Biochemist: The target is the ferric uptake regulation protein from Agarivorans.

Target sequence: MSTANYIQRVSDYCNQNKLKFTPNRAAVLAILHQHQQALSAYDILAKLQQQQQNTKPPTVYRALDFLLQYHFIQHIESSSRYIIGHQHAPFTPQPLLICTDCKSVTQISLSESLKIELDQFAGQQGFRLHSQSYEFQGLCSGCQQGQVS

Starting minibinder: SEEEEEEEEEEELLDALDELVNEAMENPSDEAIELVKIMIELVKNNGDSEDSKYFIRFLKENLQELKRKVKEQQ

Folding the sequences together gives this model.
């Protein structure tokens, strides 16, 4: 799906739900959609500054906070980077596989039975899990095959 | 007024730090890491506005990335 079509889809969703989808929010989302990989706020700022030279960090973070709130993007806690989220409604956080070598990020879906088992194991330890958005660290297939130790 | 002067000083500080952040991120080093740590303290000591809080968040995220880049050079 093209970035322009995706941005229009999000704009339509925001209008239907009475959410303000400003030009800055759209620009940040478009940057993340175009790049197919996680970007830091620094990377996003640098790309916005190519379009509007006076863009400052608060402008980026106000847009990121909106996009995070409505799950159009996800924050990767282990690297402080941001990635495009699920591209259609319902917009929900997705579990992530993170390669520790190349830093590639893959969004996955857990089966309902596995989600229930995770909640049960945590509950056996007295824990209540707060979200279904997990970060799993490991090695992608490329890094497994070409591993240099 | 003192409030206007303080806001102008904060804006000048944040503008100056943009260039230094770019230099630090383009030239990863232990010195760059220490410089970013100093920038965080300068912003904390010279402002508590909402924009200052966002800038501190930005510096802290860059510090994490800078540490990673320096580790990769070793």
């Amino acid at each position: 799906m093209s970035t322009a079509n995706y941005i229009q889809r999000v704009s339509d969703y925001c209008n239907q739900n009475k959410l303000k989808f400003t030009p800055n929010r759209a620009a940040v989302l478009a940057i993340l959609h175009q790049h197919q990989q996680a970007l830091s706020a620094y990377d996003i700022l640098a790309k916005l500054q190519q379009q509007q030279q006076n863009t400052k960090p608060p402008t980026v973070y106000r847009a990121l906070d909106f996009l995070l709130q409505y799950h159009f993007i996800q924050h990767i806690e282990s690297s402080s980077r941001y990635i495009i989220g699920h591209q259609h409604a319902p917009f929900t956080p997705q579990p992530l596989l993170i390669c520790t070598d190349c830093k590639s990020v893959t969004q996955i879906s857990l089966s309902e039975s596995l989600k229930i088992e995770l909640d049960q194991f945590a509950g056996q330890q007295g824990f209540r899990l707060h979200s279904q958005s997990y970060e799993f660290q490991g090695l992608c297939s490329g890094c497994q095959q070409g591993q240099v130790s | 007024s003192e409030e206007e002067e303080e806001e102008e000083e904060e804006e000048e500080l944040l503008d100056a730090l943009d260039e230094l952040v770019n230099e630090a991120m383009e030239n990863p080093s232990d010195e760059a890491i220490e410089l970013v740590k100093i920038m965080i303290e300068l912003v904390k000591n010279n402002g508590d506005s909402e924009d200052s809080k966002y800038f501190i968040r930005f510096l802290k995220e860059n510090l994490q990335e800078l540490k990673r880049k320096v580790k990769e050079q070793q």

Structural biologist: Every structure and every effect on binding here comes from computation rather than measurement.

Biochemist: If Arg57Lys goes into the binder's third helix, is the complex predicted to be more or less stable?

Structural biologist: Much less stable. Arg57 rests against target Tyr61, forms a salt bridge with target Asp65 and hydrogen-bonds to target Tyr82. Lysine keeps the charge, yet the candidate has no reliable predicted pose. Arginine's broad guanidinium group may serve several partners in a way a single amine cannot.

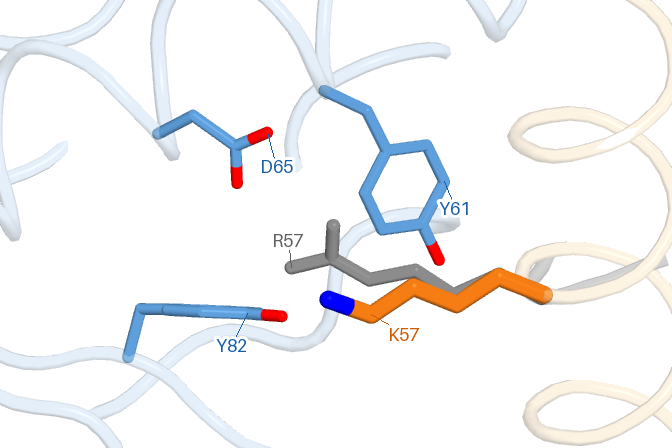
Arg57Lys beside target Tyr61, Asp65 and Tyr82, with the old side chain gray, the new one orange and target residues blue. Dashes in these pictures mark polar contacts in a single prediction; only those that persist from model to model count as bonds in the text.

Biochemist: Could Tyr54His, on the same helix, boost affinity?

Structural biologist: No, predicted binding falls sharply. Tyr54 lies against the target's Pro58, Tyr61 and Arg62. Histidine loses the Arg62 contact, and binder Gln64 also loses its hydrogen bond to target Ser80. The smaller, more polar ring probably covers this patch less well.

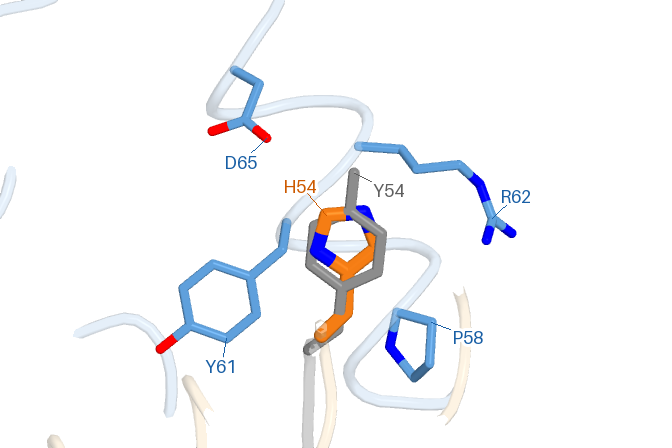
Tyr54His with target Pro58, Tyr61, Arg62 and Asp65.

Biochemist: Can a candidate with Met25Leu and Tyr54Glu out-bind the incumbent, our best design so far?

Structural biologist: No, it is predicted to fall far short, and its placement is uncertain. Met25, on the binder's first helix, normally contacts target Tyr42. Glutamate at 54 replaces an aromatic surface with a negative charge near target Asp65, which could be costly, but the two changes can't be judged separately.

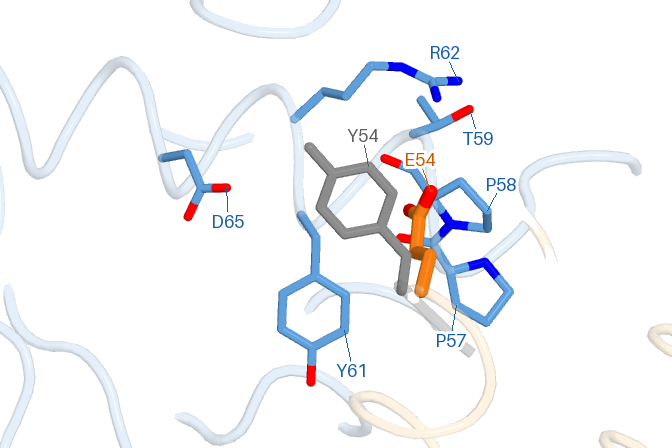
Tyr54Glu, overlaid on the earlier design's pose, with target Pro58, Tyr61, Arg62 and Asp65.

Biochemist: Is binding impaired by Arg57Met?

Structural biologist: Yes, severely, in the prediction, and no dependable pose emerges. Methionine is long enough to lie along target Tyr61, but it cannot replace the salt bridge to target Asp65 or the hydrogen bond to Tyr82. Nonpolar bulk alone seems insufficient.

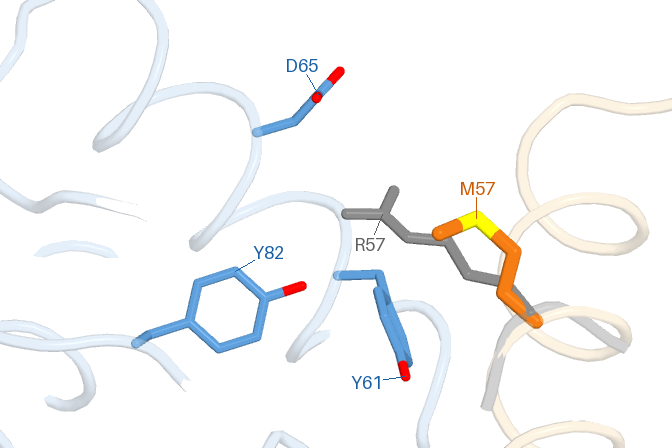
Arg57Met with target Tyr61, Asp65 and Tyr82.

Biochemist: With Glu61Asp in the third helix, would the complex be more or less stable?

Structural biologist: Less stable, as modelled. Binder Glu61 hydrogen-bonds to target Tyr61 and Tyr82, and nestles against Tyr61 and Ser80. Aspartate keeps only the hydrogen bond to Tyr61. It has the same charge but is one methylene shorter, so reach appears to matter.

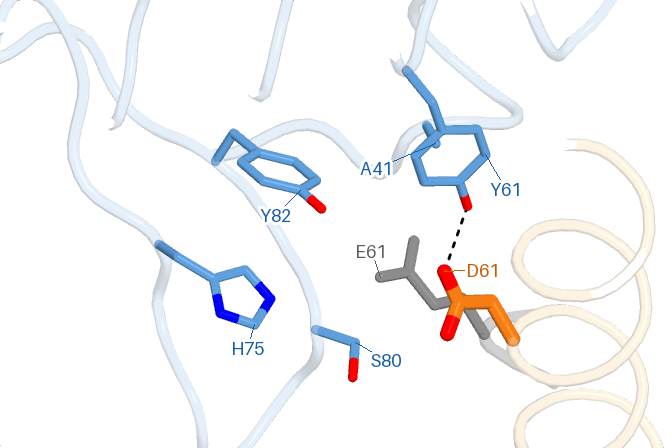
Glu61Asp with target Ala41, Tyr61, His75, Ser80 and Tyr82.

Biochemist: Could Glu65Lys, a turn further along, strengthen binding?

Structural biologist: No, it likely weakens binding greatly, and the model cannot place this candidate with confidence. Binder Glu65 forms a salt bridge with target Arg81. Lysine would turn that attraction into repulsion, where binder Arg68 already brings a positive charge close.

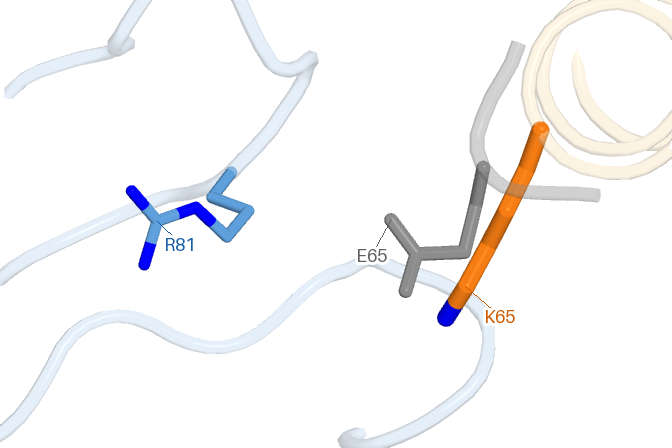
Glu65Lys with target Arg81.

Biochemist: Can the Met25Ile candidate outdo the incumbent?

Structural biologist: No, its predicted binding is weaker. Both side chains contact target Tyr42, so the contacts don't explain the loss. Perhaps flexible methionine fits the ring better than beta-branched isoleucine does.

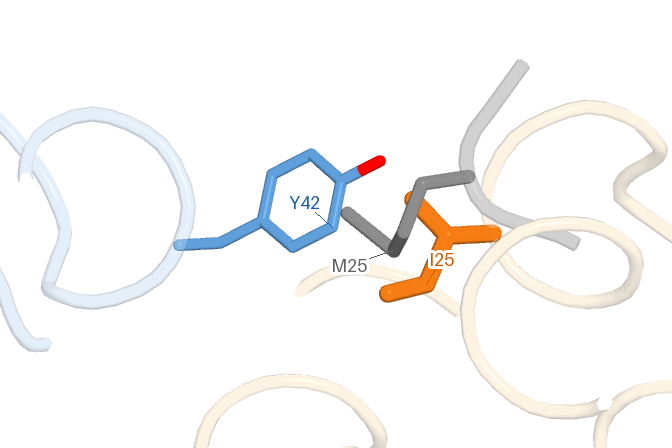
Met25Ile with target Tyr42.

Biochemist: Does binding suffer with Arg57Glu and Glu61Gln together?

Structural biologist: Yes, heavily, by prediction, with no trustworthy pose. Glutamate at 57 would face target Asp65 with a like charge, while glutamine at 61 removes the carboxylate that engages target Tyr61 and Tyr82. Either could contribute.

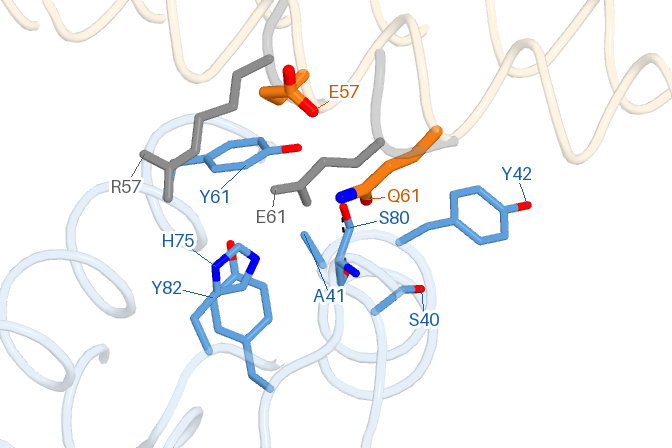
Arg57Glu and Glu61Gln with target Tyr42, Tyr61, His75, Ser80 and Tyr82.

Biochemist: If Phe58Met and Glu61Arg go in, is the complex more or less stable?

Structural biologist: Far less stable in the calculation, and its arrangement is unresolved. Binder Phe58, in the third helix, fills a largely hydrophobic pocket formed by target Ala41, Tyr42, Leu45, Pro57 and Tyr61. Methionine gives up the ring, and arginine puts a bulky positive group in place of a hydrogen-bond acceptor. I can't apportion the loss between them.

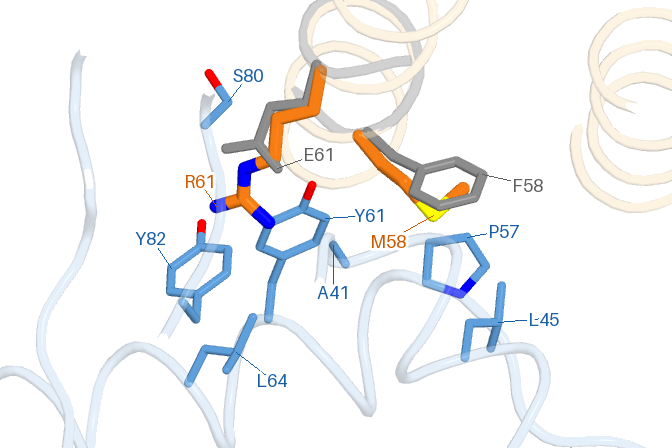
Phe58Met and Glu61Arg, overlaid on the earlier design's pose, with target Ala41, Leu45, Pro57, Tyr61 and Tyr82.

Biochemist: Could Phe58Tyr with Arg68Glu raise affinity?

Structural biologist: Yes, predicted binding improves, and both changes carry forward in the new incumbent. Tyrosine fills the same pocket as phenylalanine. Glu68, late in the third helix, only grazes target Ser78, but the like-charge encounter with target Arg81 is gone. Binder Glu61 gains packing against target Tyr82, while binder Asp18 loses its salt bridge to target Lys56. Relief of repulsion is plausible, though neither change is tested alone.

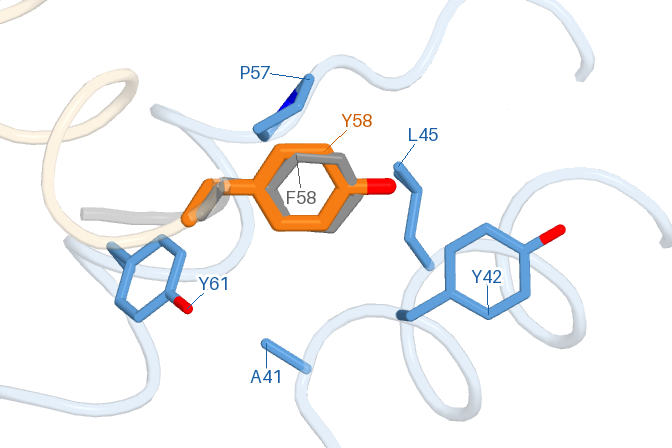
Phe58Tyr with target Ala41, Tyr42, Leu45, Pro57 and Tyr61.

Biochemist: On this background, can Arg57Lys out-bind the incumbent?

Structural biologist: No, it is predicted to fall well short. This time there is a pose to inspect. Lysine keeps the contact with target Tyr61 and the salt bridge to target Asp65, which binder Tyr54 now touches too, but the hydrogen bond to target Tyr82 disappears. That suggests arginine's shape and extra donors matter beyond its charge.

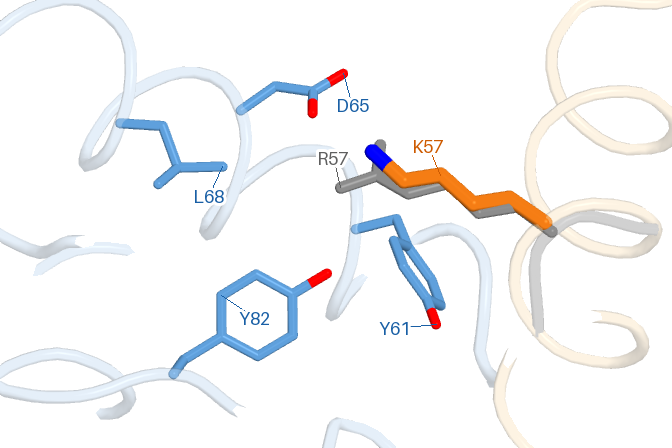
Arg57Lys with target Tyr61, Asp65, Leu68 and Tyr82.

Biochemist: Is binding impaired by Gln64Val?

Structural biologist: No, predicted binding is about the same, and the incumbent stays. Gln64, on the third helix, meets a target loop, hydrogen-bonding to the Ser78 backbone and to Ser80 and leaning on Ser79. Valine merely brushes these serines. The hydrogen bonds may add little, perhaps because water can replace them.

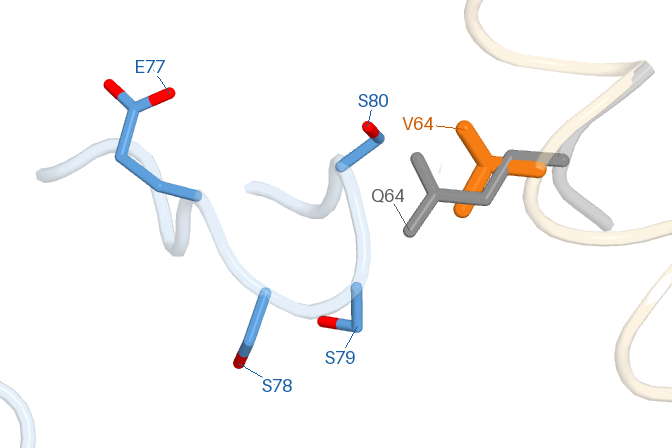
Gln64Val with target Glu77, Ser78, Ser79 and Ser80.

Biochemist: Would Asp18Ser plus Gln64Pro make the complex more or less stable?

Structural biologist: Much less stable, as computed. Asp18, on the first helix, lightly touches target Leu45, Gln49, Lys56 and Pro57, and serine just reaches Pro57. Pro64 makes no lasting contact. Binder Glu61 also loses its packing on target Tyr82, and binder Asn62 its contact with target Tyr42. Since valine is tolerated at 64, I suspect proline distorts the helix, although Asp18Ser may contribute.

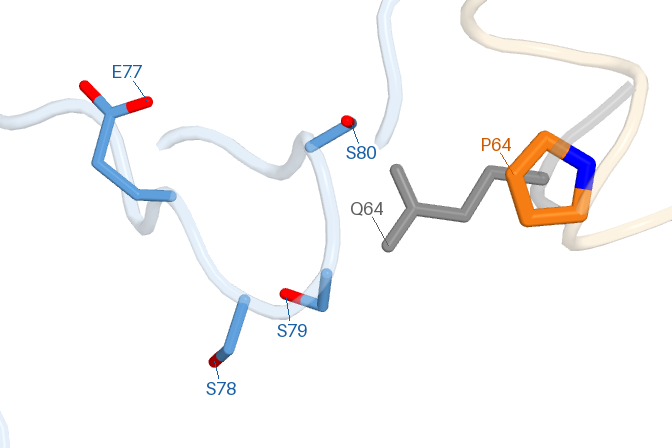
Gln64Pro with target Glu77, Ser78, Ser79 and Ser80.

Biochemist: Could Glu61Val and Glu65Ala tighten binding?

Structural biologist: No, they likely reduce it greatly, and the pose becomes uncertain. Valine cannot hydrogen-bond to target Tyr61 and Tyr82, and alanine cannot pair with target Arg81. Both polar anchors go at once, so their shares are unknown.

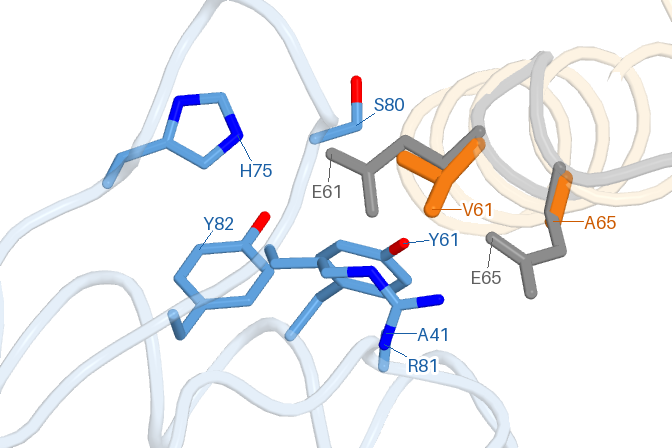
Glu61Val and Glu65Ala, overlaid on the earlier design's pose, with target Tyr61, His75, Ser80, Arg81 and Tyr82.

Biochemist: Can a candidate with Asp18Phe and Asn62Gln beat the incumbent?

Structural biologist: No, it trails far behind in the prediction. Phe18 settles against target Leu45, Lys56 and Pro57, and Gln62, on the third helix, keeps the contact with target Tyr42. However, binder Met25 loses target Tyr42, Glu61 loses its packing on target Tyr82, and Gln64 loses its bond to the target Ser78 backbone. Extra bulk at either site may nudge the binder out of position.

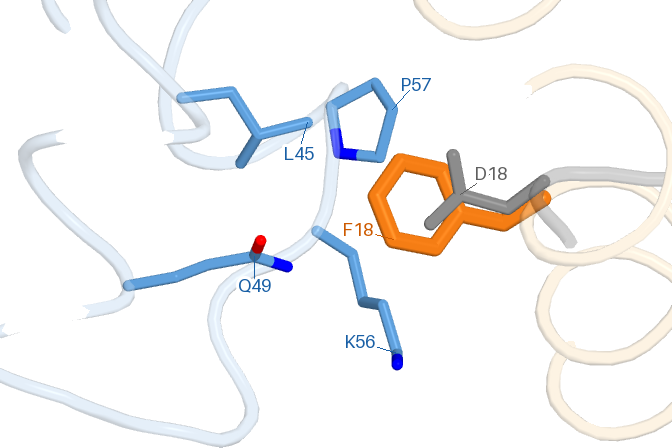
Asp18Phe with target Leu45, Gln49, Lys56 and Pro57.

Biochemist: Is binding impaired by Asn62Thr?

Structural biologist: Not at all; it is predicted to be enhanced, and this candidate becomes the incumbent. Threonine has only slight contact with target Tyr42, where asparagine sat snugly, but binder Val21 now meets that ring. Binder Glu65 gains a hydrogen bond to target Ser40, though it also approaches the like-charged Asp43. A more compact residue may let the helices seat better around Tyr42.

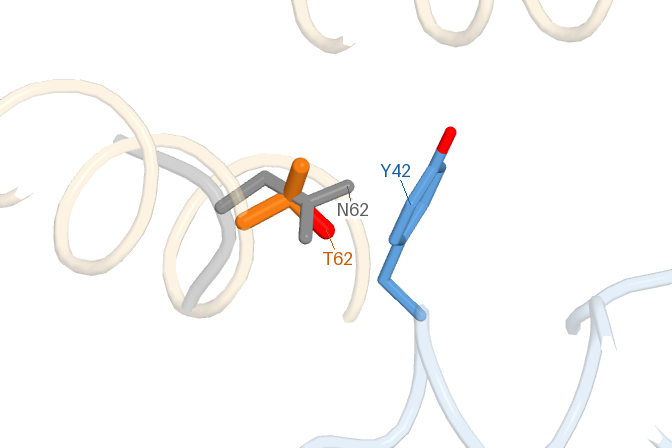
Asn62Thr with target Tyr42.

Biochemist: If Glu9Arg goes into the first helix, is the complex more or less stable?

Structural biologist: About equally stable, by prediction, so the incumbent stands. Neither side chain makes a persistent contact with the target, which probably explains why reversing the charge matters so little.

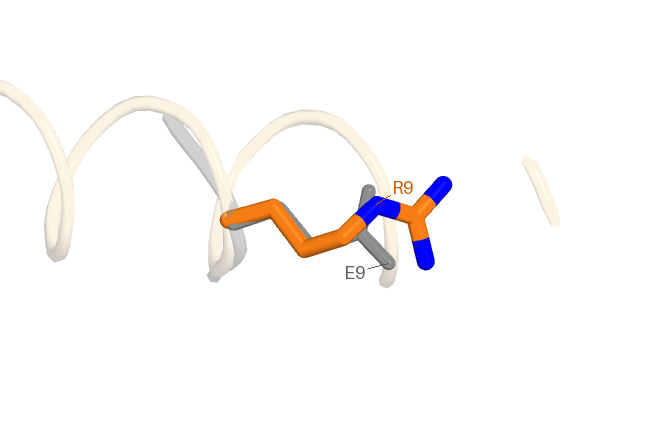
Glu9Arg, with no target residue near enough to be drawn.

Biochemist: Could Met25Phe with Glu61Arg boost affinity?

Structural biologist: No, predicted binding drops steeply, with no convincing pose. In the incumbent, Glu61 hydrogen-bonds to target His75 as well as Tyr61 and Tyr82, a network arginine is unlikely to reproduce. Phenylalanine might also crowd target Tyr42, so neither change takes sole blame.

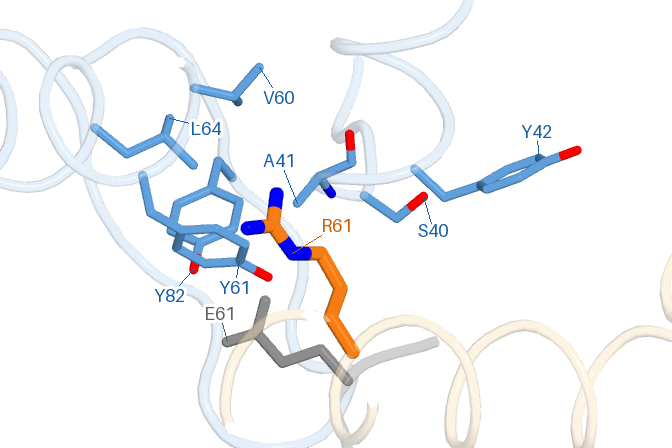
Glu61Arg, overlaid on the earlier design's pose, with target Ser40, Ala41, Tyr42, Tyr61 and Tyr82.

Biochemist: Which design comes out best overall?

Structural biologist: The one carrying Phe58Tyr, Asn62Thr and Arg68Glu. Its predicted binding is far better than the starting design's, and its interface is modelled with confidence.

Final sequence: SEEEEEEEEEEELLDALDELVNEAMENPSDEAIELVKIMIELVKNNGDSEDSKYFIRYLKETLQELKEKVKEQQ

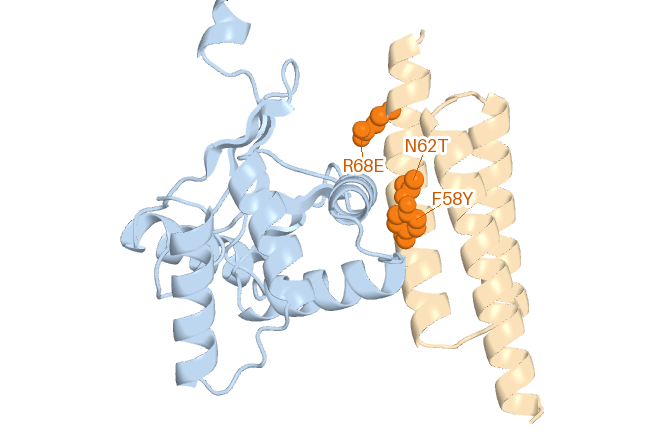
The whole final complex, with the target pale blue, the binder pale orange and the side chains that differ from the start as orange spheres.

Biochemist: So what does this target want from a binder?

Structural biologist: The predictions favor a third helix that surrounds target Tyr61 with aromatic and charged side chains. Binder Tyr54 covers target Pro58, Tyr61 and Arg62, and an aromatic ring at 58, tyrosine in the best design, fills the neighboring pocket. Position 57 favors arginine, which reaches both target Asp65 and Tyr82. Position 61 favors glutamate, long enough to link target Tyr61, His75 and Tyr82.

Near target Arg81, the predictions favor acidic residues. Binder Glu68 supplies that salt bridge in the final model, while Glu65 bonds to target Ser40. Around target Tyr42, they favor Met25 and Val21 with a compact threonine at 62. Binder Asp15 and Asp51 pair with target Lys56 and Arg62, and Phe55 contacts target Pro57, though none of these is varied.

Binder position 9 tolerates arginine and position 64 tolerates valine. The predictions argue against positive charge facing target Arg81 and, less directly, against proline in the third helix or added bulk at 18 and 62. They also caution against seemingly conservative changes, since lysine at 57, aspartate at 61, histidine at 54 and isoleucine at 25 each weaken computed binding.